# Shaping an antibody against a bacterial monooxygenase

A phenylalanine projecting from a helix was the landmark of this site on an antibiotic biosynthesis monooxygenase from Pseudomonadota. Around it lay a serine, a histidine, two arginines and some nonpolar strand residues, with a proline-bearing loop farther along. The binder was an antibody Fv, with each chain numbered sequentially as shown. All structures and binding effects described here were computed, and none was measured experimentally.

Target sequence: MPAERILIVGTIRISPGSLERARPAMAAMIHASRKEPGCLAYSYAEDVIEPGLVRVTEIWESHAALSAHFASDHLRQWRESWETIGVRDRRLHAYAIGEAEET

Starting design: VH: QVQLVESGGGVVQPGGSLRLSCAASGFSLDNVNIHWVRQVPGKGLEWVAIILQELGLKYYADSVQGRFTISRDNSKKTLFLRMNSLRAEDTAVYYCAKPGVSASSKDYWGQGTLVTVSS VL: DIQMTQSPSTLSASVGDRVTITCRASQGIYNVLAWYQQKPGKAPKLLIYKASNLESGVPSRFSGSGSGTEFTLTITSLQPEDFATYYCQQLYNSYTFGQGTKVEIK

Folding the sequences together gives this model.
């Protein structure tokens, strides 16, 4: 059986005027996450309609890779910055997925 | 002091059920993932299940999928492993463990609780 | 499933010896491998995480190396308290342990 990959999708909110100030911390989190073994995709993207709504997309090779991500120092550091940056309303969901197909 | 203490082991007949508990104290408030790991006496270690504290996601070894259920009660800092449809090969010492995965995430294991499945 | 094969299964050694235990993964696991020590009647104790990082409080005579599929645990000067069983564990895709290596006094 193919290994089950994990798709994480959801949103966080950052005060619209604060996104540029938050960019270095967000970039650091993304860069560190993309280096993790089993991270297949990791991105934050601002919604073009709702300023400050940031869409989160992650793909992990396995639940073990995702588990290690949740225990990582860079995730802890990112979460410690949330109060200062104004990150709120985190809503993430996990889905078991198969391998990607080109379209 | 970080401490994990298992309980609830005992003797049960094949096809029976048992619920193990893992009481946690002194825990770090960081991202904590707790495993159940078992060891047949005189044999090696086998991973059984994990619950991810953050999202409550649960994963199981193929050997126990569909028969065992991991859960937690955050108000009591307690994890559970409910074992149904027990088989002789489930006889083992069951440990709960918090793995060390970084410089700031130290490894902790309980002392284990013995489950014996025999008729 | 990723299989983890340790060698040797049993190793006889004397105090002061340099011992080496190897662990091979059936597919690449990057450096996502841990080494544990277990004494009879006790829970396992983490020695090495991420293949080469020494856990806090573990003596410096222990070291780990390797990546991909081949990994090594080394004890540079075996002490009386090091007679135990050693396990590797991959944590890349599920959490598979090797079968163990028992280090016995010669």
């Amino acid at each position: 059986m193919p290994a089950e990959r994990i798709l994480i999708v959801g949103t966080i909110r950052i005060s619209p005027g604060s996104l540029e100030r938050a960019r270095p911390a967000m970039a650091a989190m993304i860069h560190a996450s993309r280096k993790e073994p089993g991270c297949l995709a990791y991105s934050y993207a601002e919604d073009v309609i709702e300023p400050g709504l940031v869409r989160v997309t992650e793909i992990w090779e396995s639940h073990a890779a995702l588990s290690a991500h949740f225990a990582s120092d860079h995730l802890r550091q990112w979460r410690e910055s949330w109060e200062t940056i104004g990150v709120r309303d985190r809503r993430l969901h996990a889905y078991a997925i198969g391998e990607a197909e080109e379209t | 002091q970080v401490q994990l203490v298992e309980s609830g082991g005992g003797v049960v007949q094949p096809g029976g059920s048992l619920r193990l508990s893992c009481a946690a104290s002194g825990f770090s408030l960081d991202n904590v993932n707790i495993h159940w790991v078992r060891q047949v006496p005189g044999k090696g270690l086998e991973w059984v299940a994990i619950i991810l504290q953050e999202l409550g996601l649960k994963y199981y070894a193929d050997s126990v999928q569909g028969r065992f259920t991991i859960s937690r009660d955050n108000s009591k800092k307690t994890l559970f492993l409910r074992m149904n449809s027990l088989r002789a090969e489930d006889t083992a010492v069951y440990y709960c463990a918090k793995p060390g995965v970084s410089a700031s995430s130290k490894d902790y294991w309980g002392q284990g609780t013995l489950v014996t499945v025999s008729s | 499933d990723i299989q983890m094969t340790q060698s040797p299964s049993t190793l006889s050694a004397s105090v002061g010896d340099r011992v080496t235990i190897t662990c091979r993964a059936s597919q690449g696991i990057y450096n996502v491998l841990a080494w544990y020590q277990q004494k009879p009647g006790k829970a396992p104790k983490l020695l090495i995480y991420k293949a080469s990082n020494l856990e806090s409080g573990v003596p410096s005579r222990f070291s780990g190396s390797g990546s991909g599929t081949e990994f090594t645990l080394t004890i540079t000067s075996l002490q009386p308290e090091d007679f135990a069983t050693y396990y590797c564990q991959q944590l890349y895709n599920s959490y598979t342990f090797g079968q163990g290596t028992k280090v016995e006094i010669k």

Each trial altered the parent sequence, meaning the best design up to that point, and was judged against it.

## The contacts of CDR-H2 and CDR-L3

Trial 1 changed heavy leucine 55 to glutamine, heavy tyrosine 59 to phenylalanine, light asparagine 93 to tyrosine and light tyrosine 95 to isoleucine. The model predicted a much weaker interface. In the parent sequence, heavy Leu55 lay against target Phe70, heavy Tyr59 against target Ile6 and His63, and light Asn93 against target Ser62. Light Tyr95 covered target His63 and Ala64 and hydrogen-bonded to Ser67. The variant found no reliable binding position, and no single substitution could be blamed.

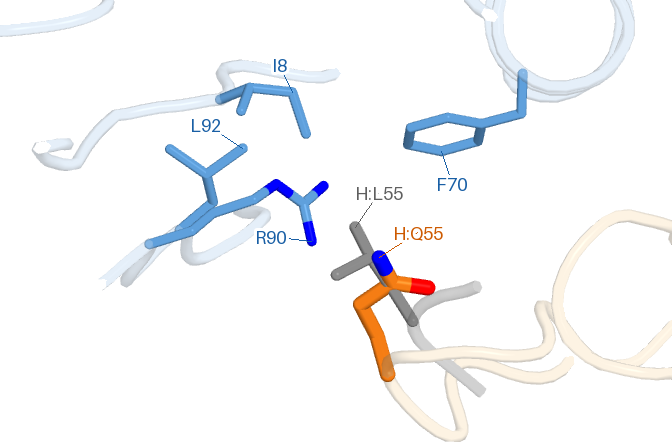
Heavy leucine 55 to glutamine, overlaid on the parent pose, with the old side chain gray, the new one orange and target Ile8, Phe70, Arg90 and Leu92 blue. Throughout, dashed lines are the polar contacts of just the one model drawn; some don't hold up in repeat predictions, and the text doesn't count them.

Trial 2 changed only light tyrosine 95 to leucine, and the upshot was far poorer predicted binding. Again the antibody could not be placed with confidence. Leucine remains hydrophobic, but it has neither a broad ring to lay against target His63 nor a hydroxyl to offer Ser67. One or both features probably helped anchor the light chain.

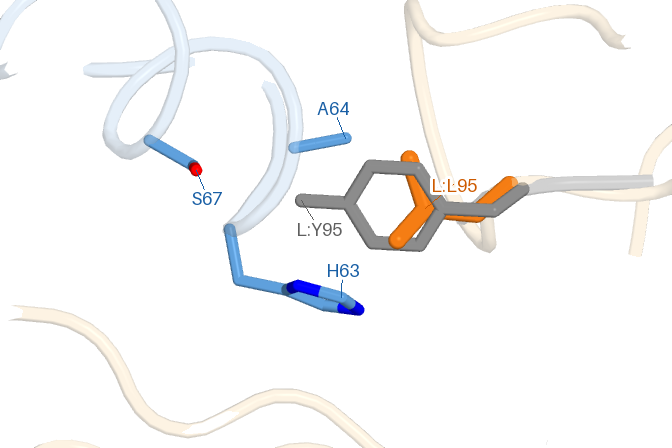
Light tyrosine 95 to leucine, overlaid on the parent pose beside target His63, Ala64 and Ser67.

Trial 3 combined heavy glutamate 54 to leucine, heavy leucine 55 to methionine, heavy serine 102 to threonine and light tyrosine 92 to leucine. In sum, it was a large predicted setback, with no dependable pose. Heavy Glu54 had joined heavy Leu55 on target Phe70 and formed salt bridges with Arg79 and Arg90, which leucine cannot do. Heavy Ser102 had hydrogen-bonded to target Asp73, and light Tyr92 had spread over target Pro37, Gly38 and Glu61. Losing the charge or the ring was a plausible cause, but neither was tested alone here.

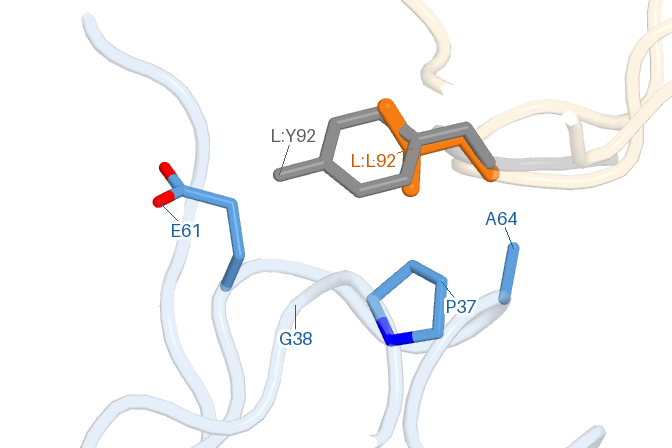
Light tyrosine 92 to leucine, overlaid on the parent pose near target Pro37, Gly38, Glu61 and Ala64.

## Around the target loops at Pro37 and Glu61

Trial 4 changed light asparagine 31 to phenylalanine, in CDR-L1. Its computed effect on binding was strongly negative. The asparagine had only grazed target Pro37, whereas the phenylalanine packed against it and the antibody shifted position. Aromatic rings often sit well on proline, but making room for this one may have disturbed the fit elsewhere.

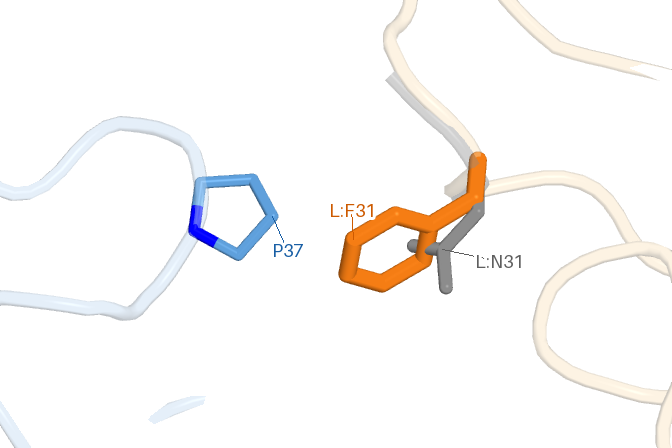
Light asparagine 31 to phenylalanine, beside target Pro37.

Trial 5 changed heavy asparagine 31 to glycine, heavy glutamate 54 to proline, light tyrosine 30 to aspartate and light tyrosine 92 to histidine. According to the model, the interface was greatly weakened, and no trustworthy pose emerged. The heavy substitutions removed side chains that had bonded to target Arg79, while the light ones replaced two tyrosines on target Pro37 with smaller polar groups. Both ends of the interface changed at once, so their shares of the loss were unknown.

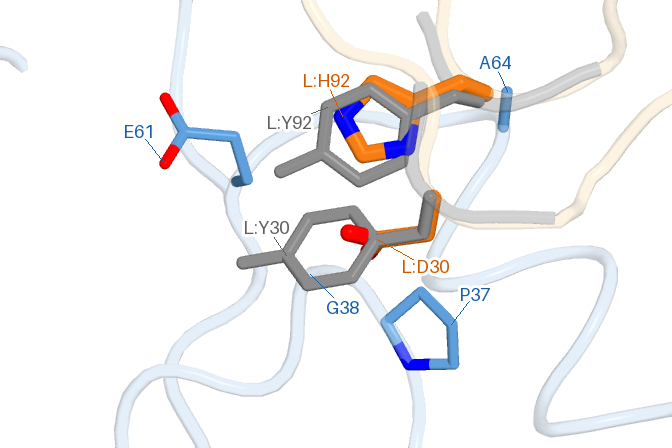
Light tyrosine 92 to histidine and tyrosine 30 to aspartate, overlaid on the parent pose near target Pro37, Gly38, Glu61 and Ala64.

Trial 6 changed light asparagine 93 to tyrosine, and the result was improved predicted binding. Asparagine had rested on target Ser62, while tyrosine brushed the stretch from Glu61 to Ala64. Light Tyr92 gained a hydrogen bond to target Glu61 and heavy Leu55 reached target Leu92, although light Tyr30 left target Pro37. The benefit may therefore have come from a small reseating of the antibody. This variant became the parent sequence.

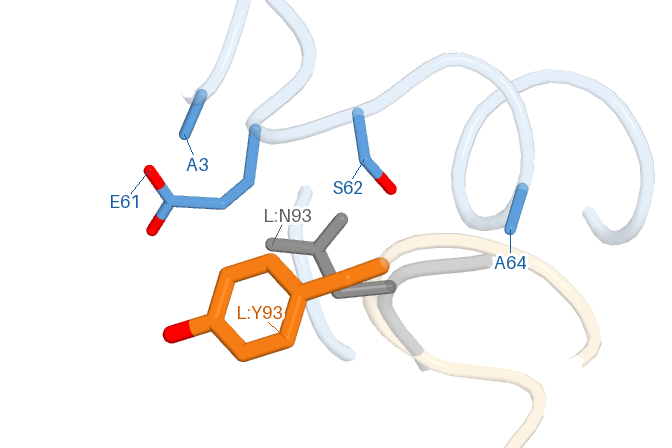
Light asparagine 93 to tyrosine, among target Ala3, Glu61, Ser62 and Ala64.

Trial 7 changed heavy proline 99 to methionine, in CDR-H3, and amounted to a predicted improvement. Neither residue touched the target consistently. Light Tyr93 settled onto target Glu61, but heavy Asn33 lost its bond to the side chain of target Ser67, and heavy Leu52 and Glu54 lost packing against target Leu66 and Arg79, respectively. These contacts did not explain the gain, though removing a proline can change how a loop sits. The methionine was carried forward.

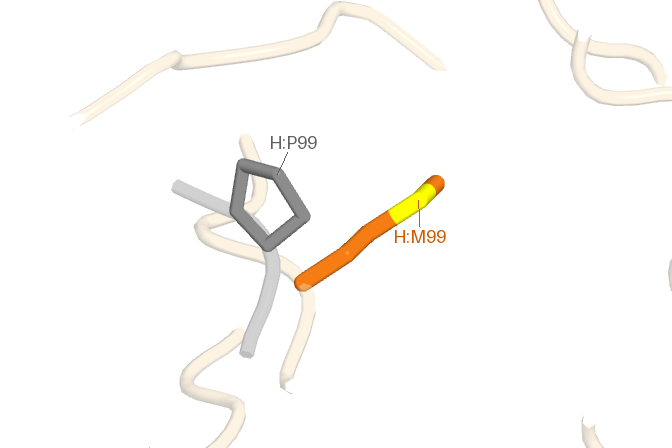
Heavy proline 99 to methionine, with no target residue near enough to be drawn.

Trial 8 changed light tyrosine 93 to phenylalanine, with a negative effect on modelled binding. The tyrosine now lay against target Ala3 and Glu61. Phenylalanine kept only Glu61, and the return of light Tyr30 to target Pro37 did not compensate. The hydroxyl apparently supplied useful reach or polarity at this edge.

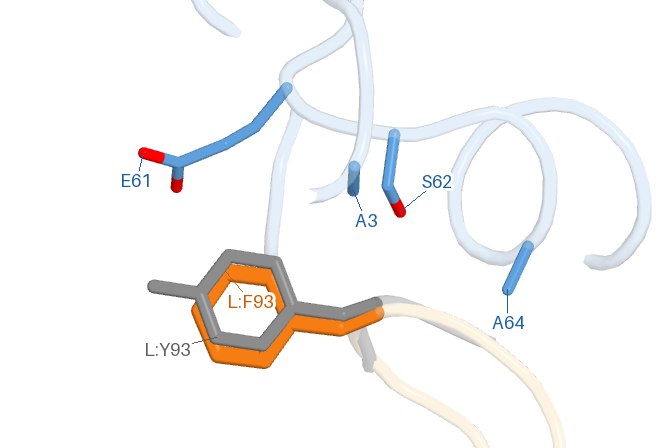
Light tyrosine 93 to phenylalanine, near target Ala3, Glu61, Ser62 and Ala64.

Trial 9 changed light tyrosine 93 back to asparagine, and the model indicated a weaker interface. The shorter side chain returned to target Ser62 and light Tyr30 regained target Pro37, but light Tyr92 lost its hydrogen bond to target Glu61. Together with trial 8, this suggested that both the ring and the hydroxyl mattered, and light Tyr93 stayed.

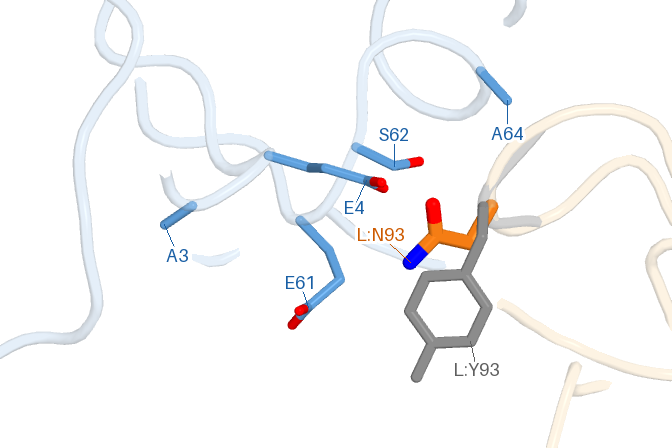
Light tyrosine 93 to asparagine, near target Ala3, Glu4, Glu61, Ser62 and Ala64.

## Along the target helix from His63 to Phe70

Trial 10 made four heavy-chain substitutions: asparagine 31 to aspartate, leucine 52 to methionine, leucine 55 to methionine and serine 102 to glycine. The net result was better predicted binding. Heavy Leu52 had touched target Ser67 and Phe70, and methionine extended that patch to His63 and Leu66. Heavy Leu55 had touched target Leu92, and methionine added Ile8, Phe70, His93 and Ala94. Heavy Gln53 also engaged target Phe70, by packing and by a hydrogen bond to its backbone.

In exchange, heavy position 31 lost its bond to target Arg79 and heavy Trp47 left target His63. Heavy position 102 had no lasting contact before or after. Long, flexible methionines plausibly followed the uneven surface between helix and strands better than branched leucines, although the gain could be credited only to the set. All four substitutions entered the parent sequence.

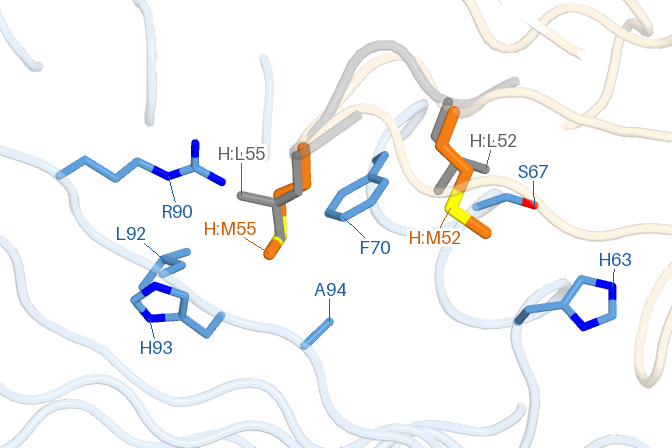
Heavy leucines 52 and 55 to methionine, against target His63, Ser67, Phe70, Arg90, Leu92, His93 and Ala94.

Trial 11 changed heavy methionine 52 to isoleucine and proved a setback in the prediction. Isoleucine kept target Ser67 and Phe70 but fell short of His63 and Leu66, and the renewed contact of heavy Trp47 with target His63 did not make up the difference. As both side chains are nonpolar, reach and shape were the likely reasons.

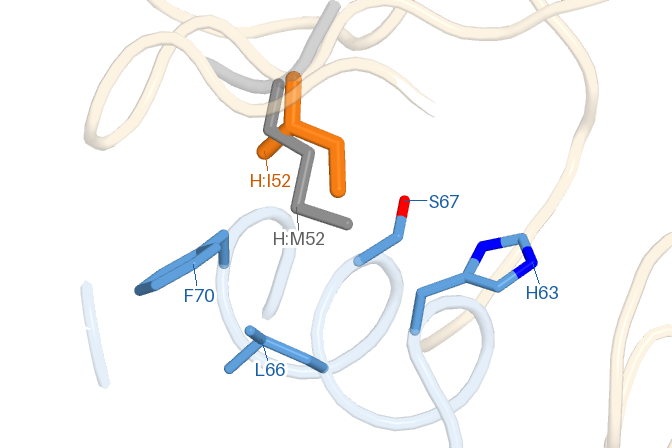
Heavy methionine 52 to isoleucine, beside target His63, Leu66, Ser67 and Phe70.

Trial 12 combined heavy tyrosine 59 to phenylalanine, heavy serine 104 to tyrosine, light tyrosine 92 to phenylalanine and light tyrosine 95 to leucine. The predicted effect on binding was sharply negative. Both phenylalanines preserved their packing, though light position 92 lost its bond to target Glu61. Heavy Tyr104 pressed on target Asp73, which serine had scarcely reached, and heavy Met55 left target Ile8. Light Leu95 only skimmed target His63, giving up Ala64 and the bond to Ser67. Given trial 2, it was the leading suspect.

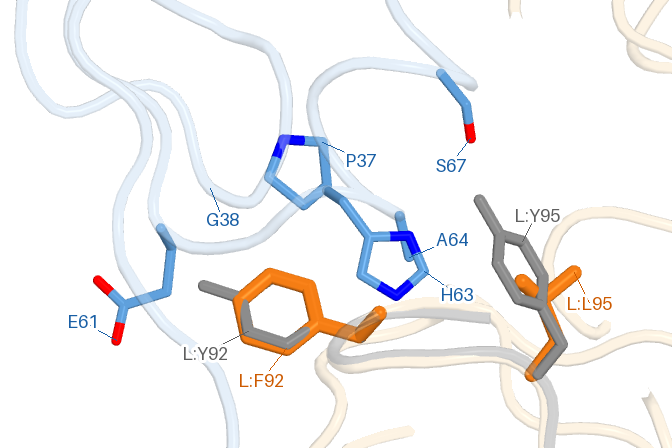
Light tyrosine 92 to phenylalanine and tyrosine 95 to leucine, with target Pro37, Gly38, Glu61, His63, Ala64 and Ser67.

Trial 13 changed heavy asparagine 33 to aspartate, in CDR-H1, and the model showed a greatly weakened interface. Asparagine had hydrogen-bonded to the backbone of target Ser67, whereas aspartate bonded to its side chain. Heavy Met52 lost target His63, and heavy Gln53 let go of target Phe70. An amide can donate a hydrogen bond to a backbone carbonyl and a carboxylate cannot, which may explain why so small a change unsettled its neighbors.

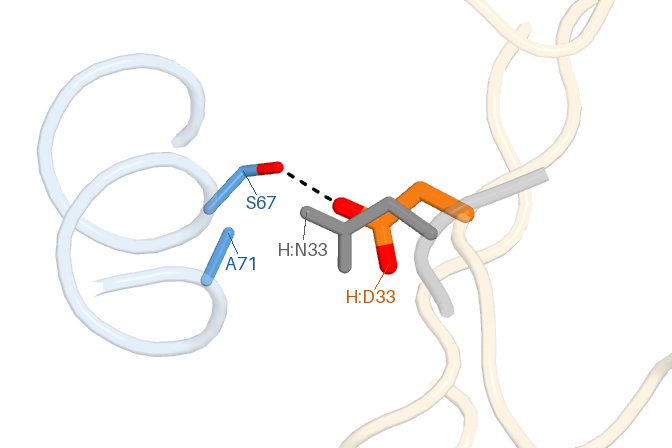
Heavy asparagine 33 to aspartate, near target Ser67 and Ala71.

## The flanks of the site

Trial 14 changed light tyrosine 92 to aspartate, and the verdict was far poorer predicted binding, without a credible pose. The tyrosine had covered target Pro37, Gly38 and Glu61 and hydrogen-bonded to Glu61, while its backbone bonded to target Ser62. Aspartate removed that broad surface and probably brought a repulsive charge close to the glutamate.

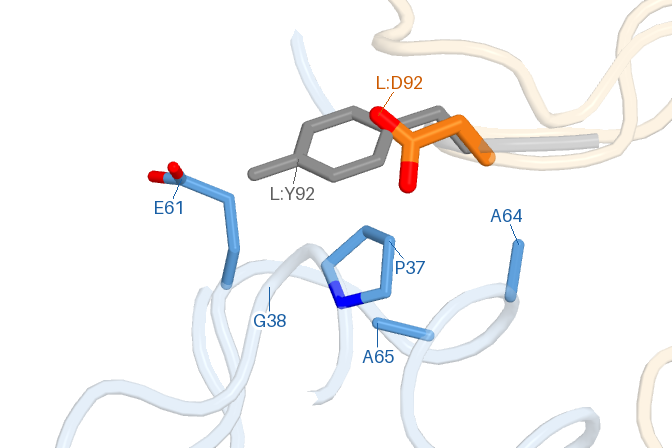
Light tyrosine 92 to aspartate, overlaid on the parent pose near target Pro37, Gly38, Glu61, Ala64 and Ala65.

Trial 15 changed heavy leucine 57 to valine, which came out as a predicted setback. Leucine had packed against target Ala94, and valine, one carbon shorter, hardly reached it. A new hydrogen bond from light Ser94 to target His63 did not offset this. Because alanine projects so little, the antibody probably had to supply the length.

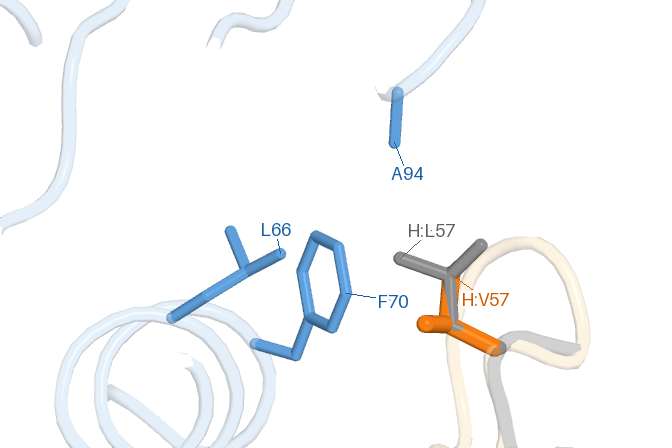
Heavy leucine 57 to valine, near target Leu66, Phe70 and Ala94.

Trial 16 changed heavy glutamate 54 to aspartate, heavy glycine 102 to tyrosine, heavy serine 104 to threonine and light tyrosine 92 to phenylalanine. The computed effect on binding was roughly neutral, and the parent sequence was retained. Heavy Asp54 kept target Phe70 and the salt bridges to Arg79 and Arg90. Heavy Tyr102 found target Ala68, while heavy Thr104 lost a faint contact with target Asp73. Light Phe92 kept its packing, lost the bond to target Glu61 and gained a backbone bond with target Ala65. Preserving the charge and the ring seemed sufficient, though gains and losses could have cancelled.

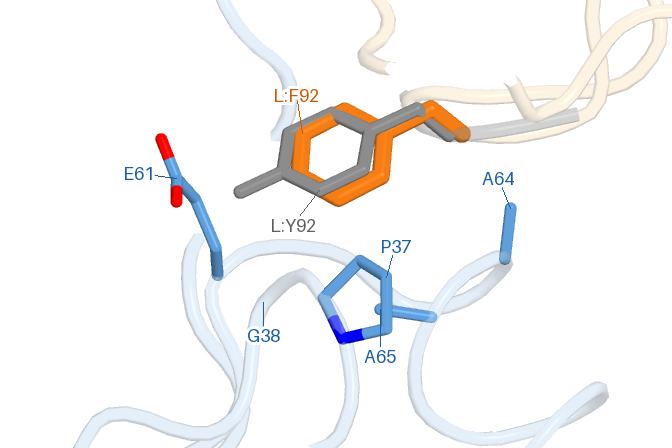
Light tyrosine 92 to phenylalanine, against target Pro37, Gly38, Glu61, Ala64 and Ala65.

Trial 17 changed heavy isoleucine 50 to arginine, heavy glutamate 54 to glutamine, heavy leucine 57 to phenylalanine and light serine 94 to glycine. The model predicted a much weaker interface and could not place the antibody reliably. Heavy Ile50 had lain just within reach of target Ser67, and light Ser94 of target His63 and Ala64. Glutamine removed the charge facing the target arginines, and the bulkier arginine and phenylalanine may have crowded target Ser67 and Ala94. These possibilities could not be separated.

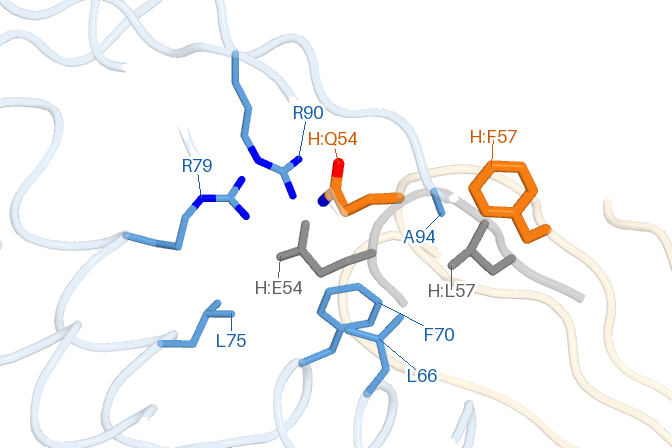
Heavy glutamate 54 to glutamine and leucine 57 to phenylalanine, overlaid on the parent pose near target Leu66, Phe70, Leu75, Arg79, Arg90 and Ala94.

## The interface as a whole

The best design was that of trial 10, with a confidently modelled interface and far better predicted binding than the start. It carried light Tyr93 and heavy Asp31, Met52, Met55, Met99 and Gly102.

Final design: VH: QVQLVESGGGVVQPGGSLRLSCAASGFSLDDVNIHWVRQVPGKGLEWVAIIMQEMGLKYYADSVQGRFTISRDNSKKTLFLRMNSLRAEDTAVYYCAKMGVGASSKDYWGQGTLVTVSS VL: DIQMTQSPSTLSASVGDRVTITCRASQGIYNVLAWYQQKPGKAPKLLIYKASNLESGVPSRFSGSGSGTEFTLTITSLQPEDFATYYCQQLYYSYTFGQGTKVEIK

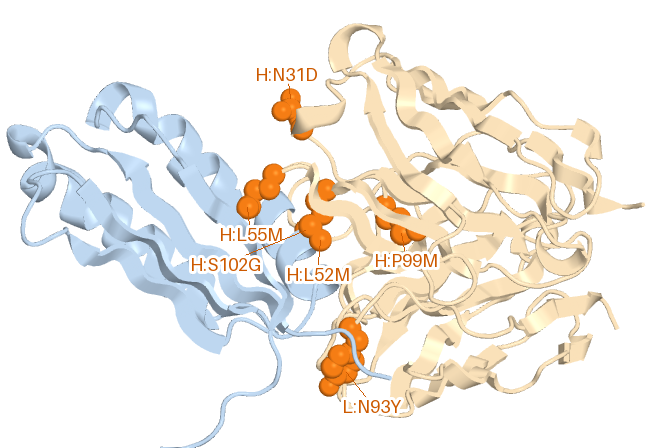
The final complex, with the target pale blue, the antibody pale orange and side chains that differ from the start as orange spheres.

On the heavy chain, the predictions favored long nonpolar side chains around target Phe70 and the nearby strands: methionine at 52, leucine over valine at 57 and, with less direct evidence, methionine at 55. They favored a neutral amide at 33 for the backbone of target Ser67, and methionine over proline at 99 for reasons that remained unclear. An acid at 54 suited target Arg79 and Arg90, although it was only ever removed alongside other substitutions.

On the light chain, the predictions favored aromatic residues in CDR-L3: tyrosine at 95 for target His63, Ala64 and Ser67, tyrosine at 93 beside target Glu61, and tyrosine or perhaps phenylalanine at 92 over the Pro37 loop. They argued against aspartate at heavy 33 or light 92, a bulky ring at light 31, and shorter, branched replacements at heavy 52, heavy 57 or light 95.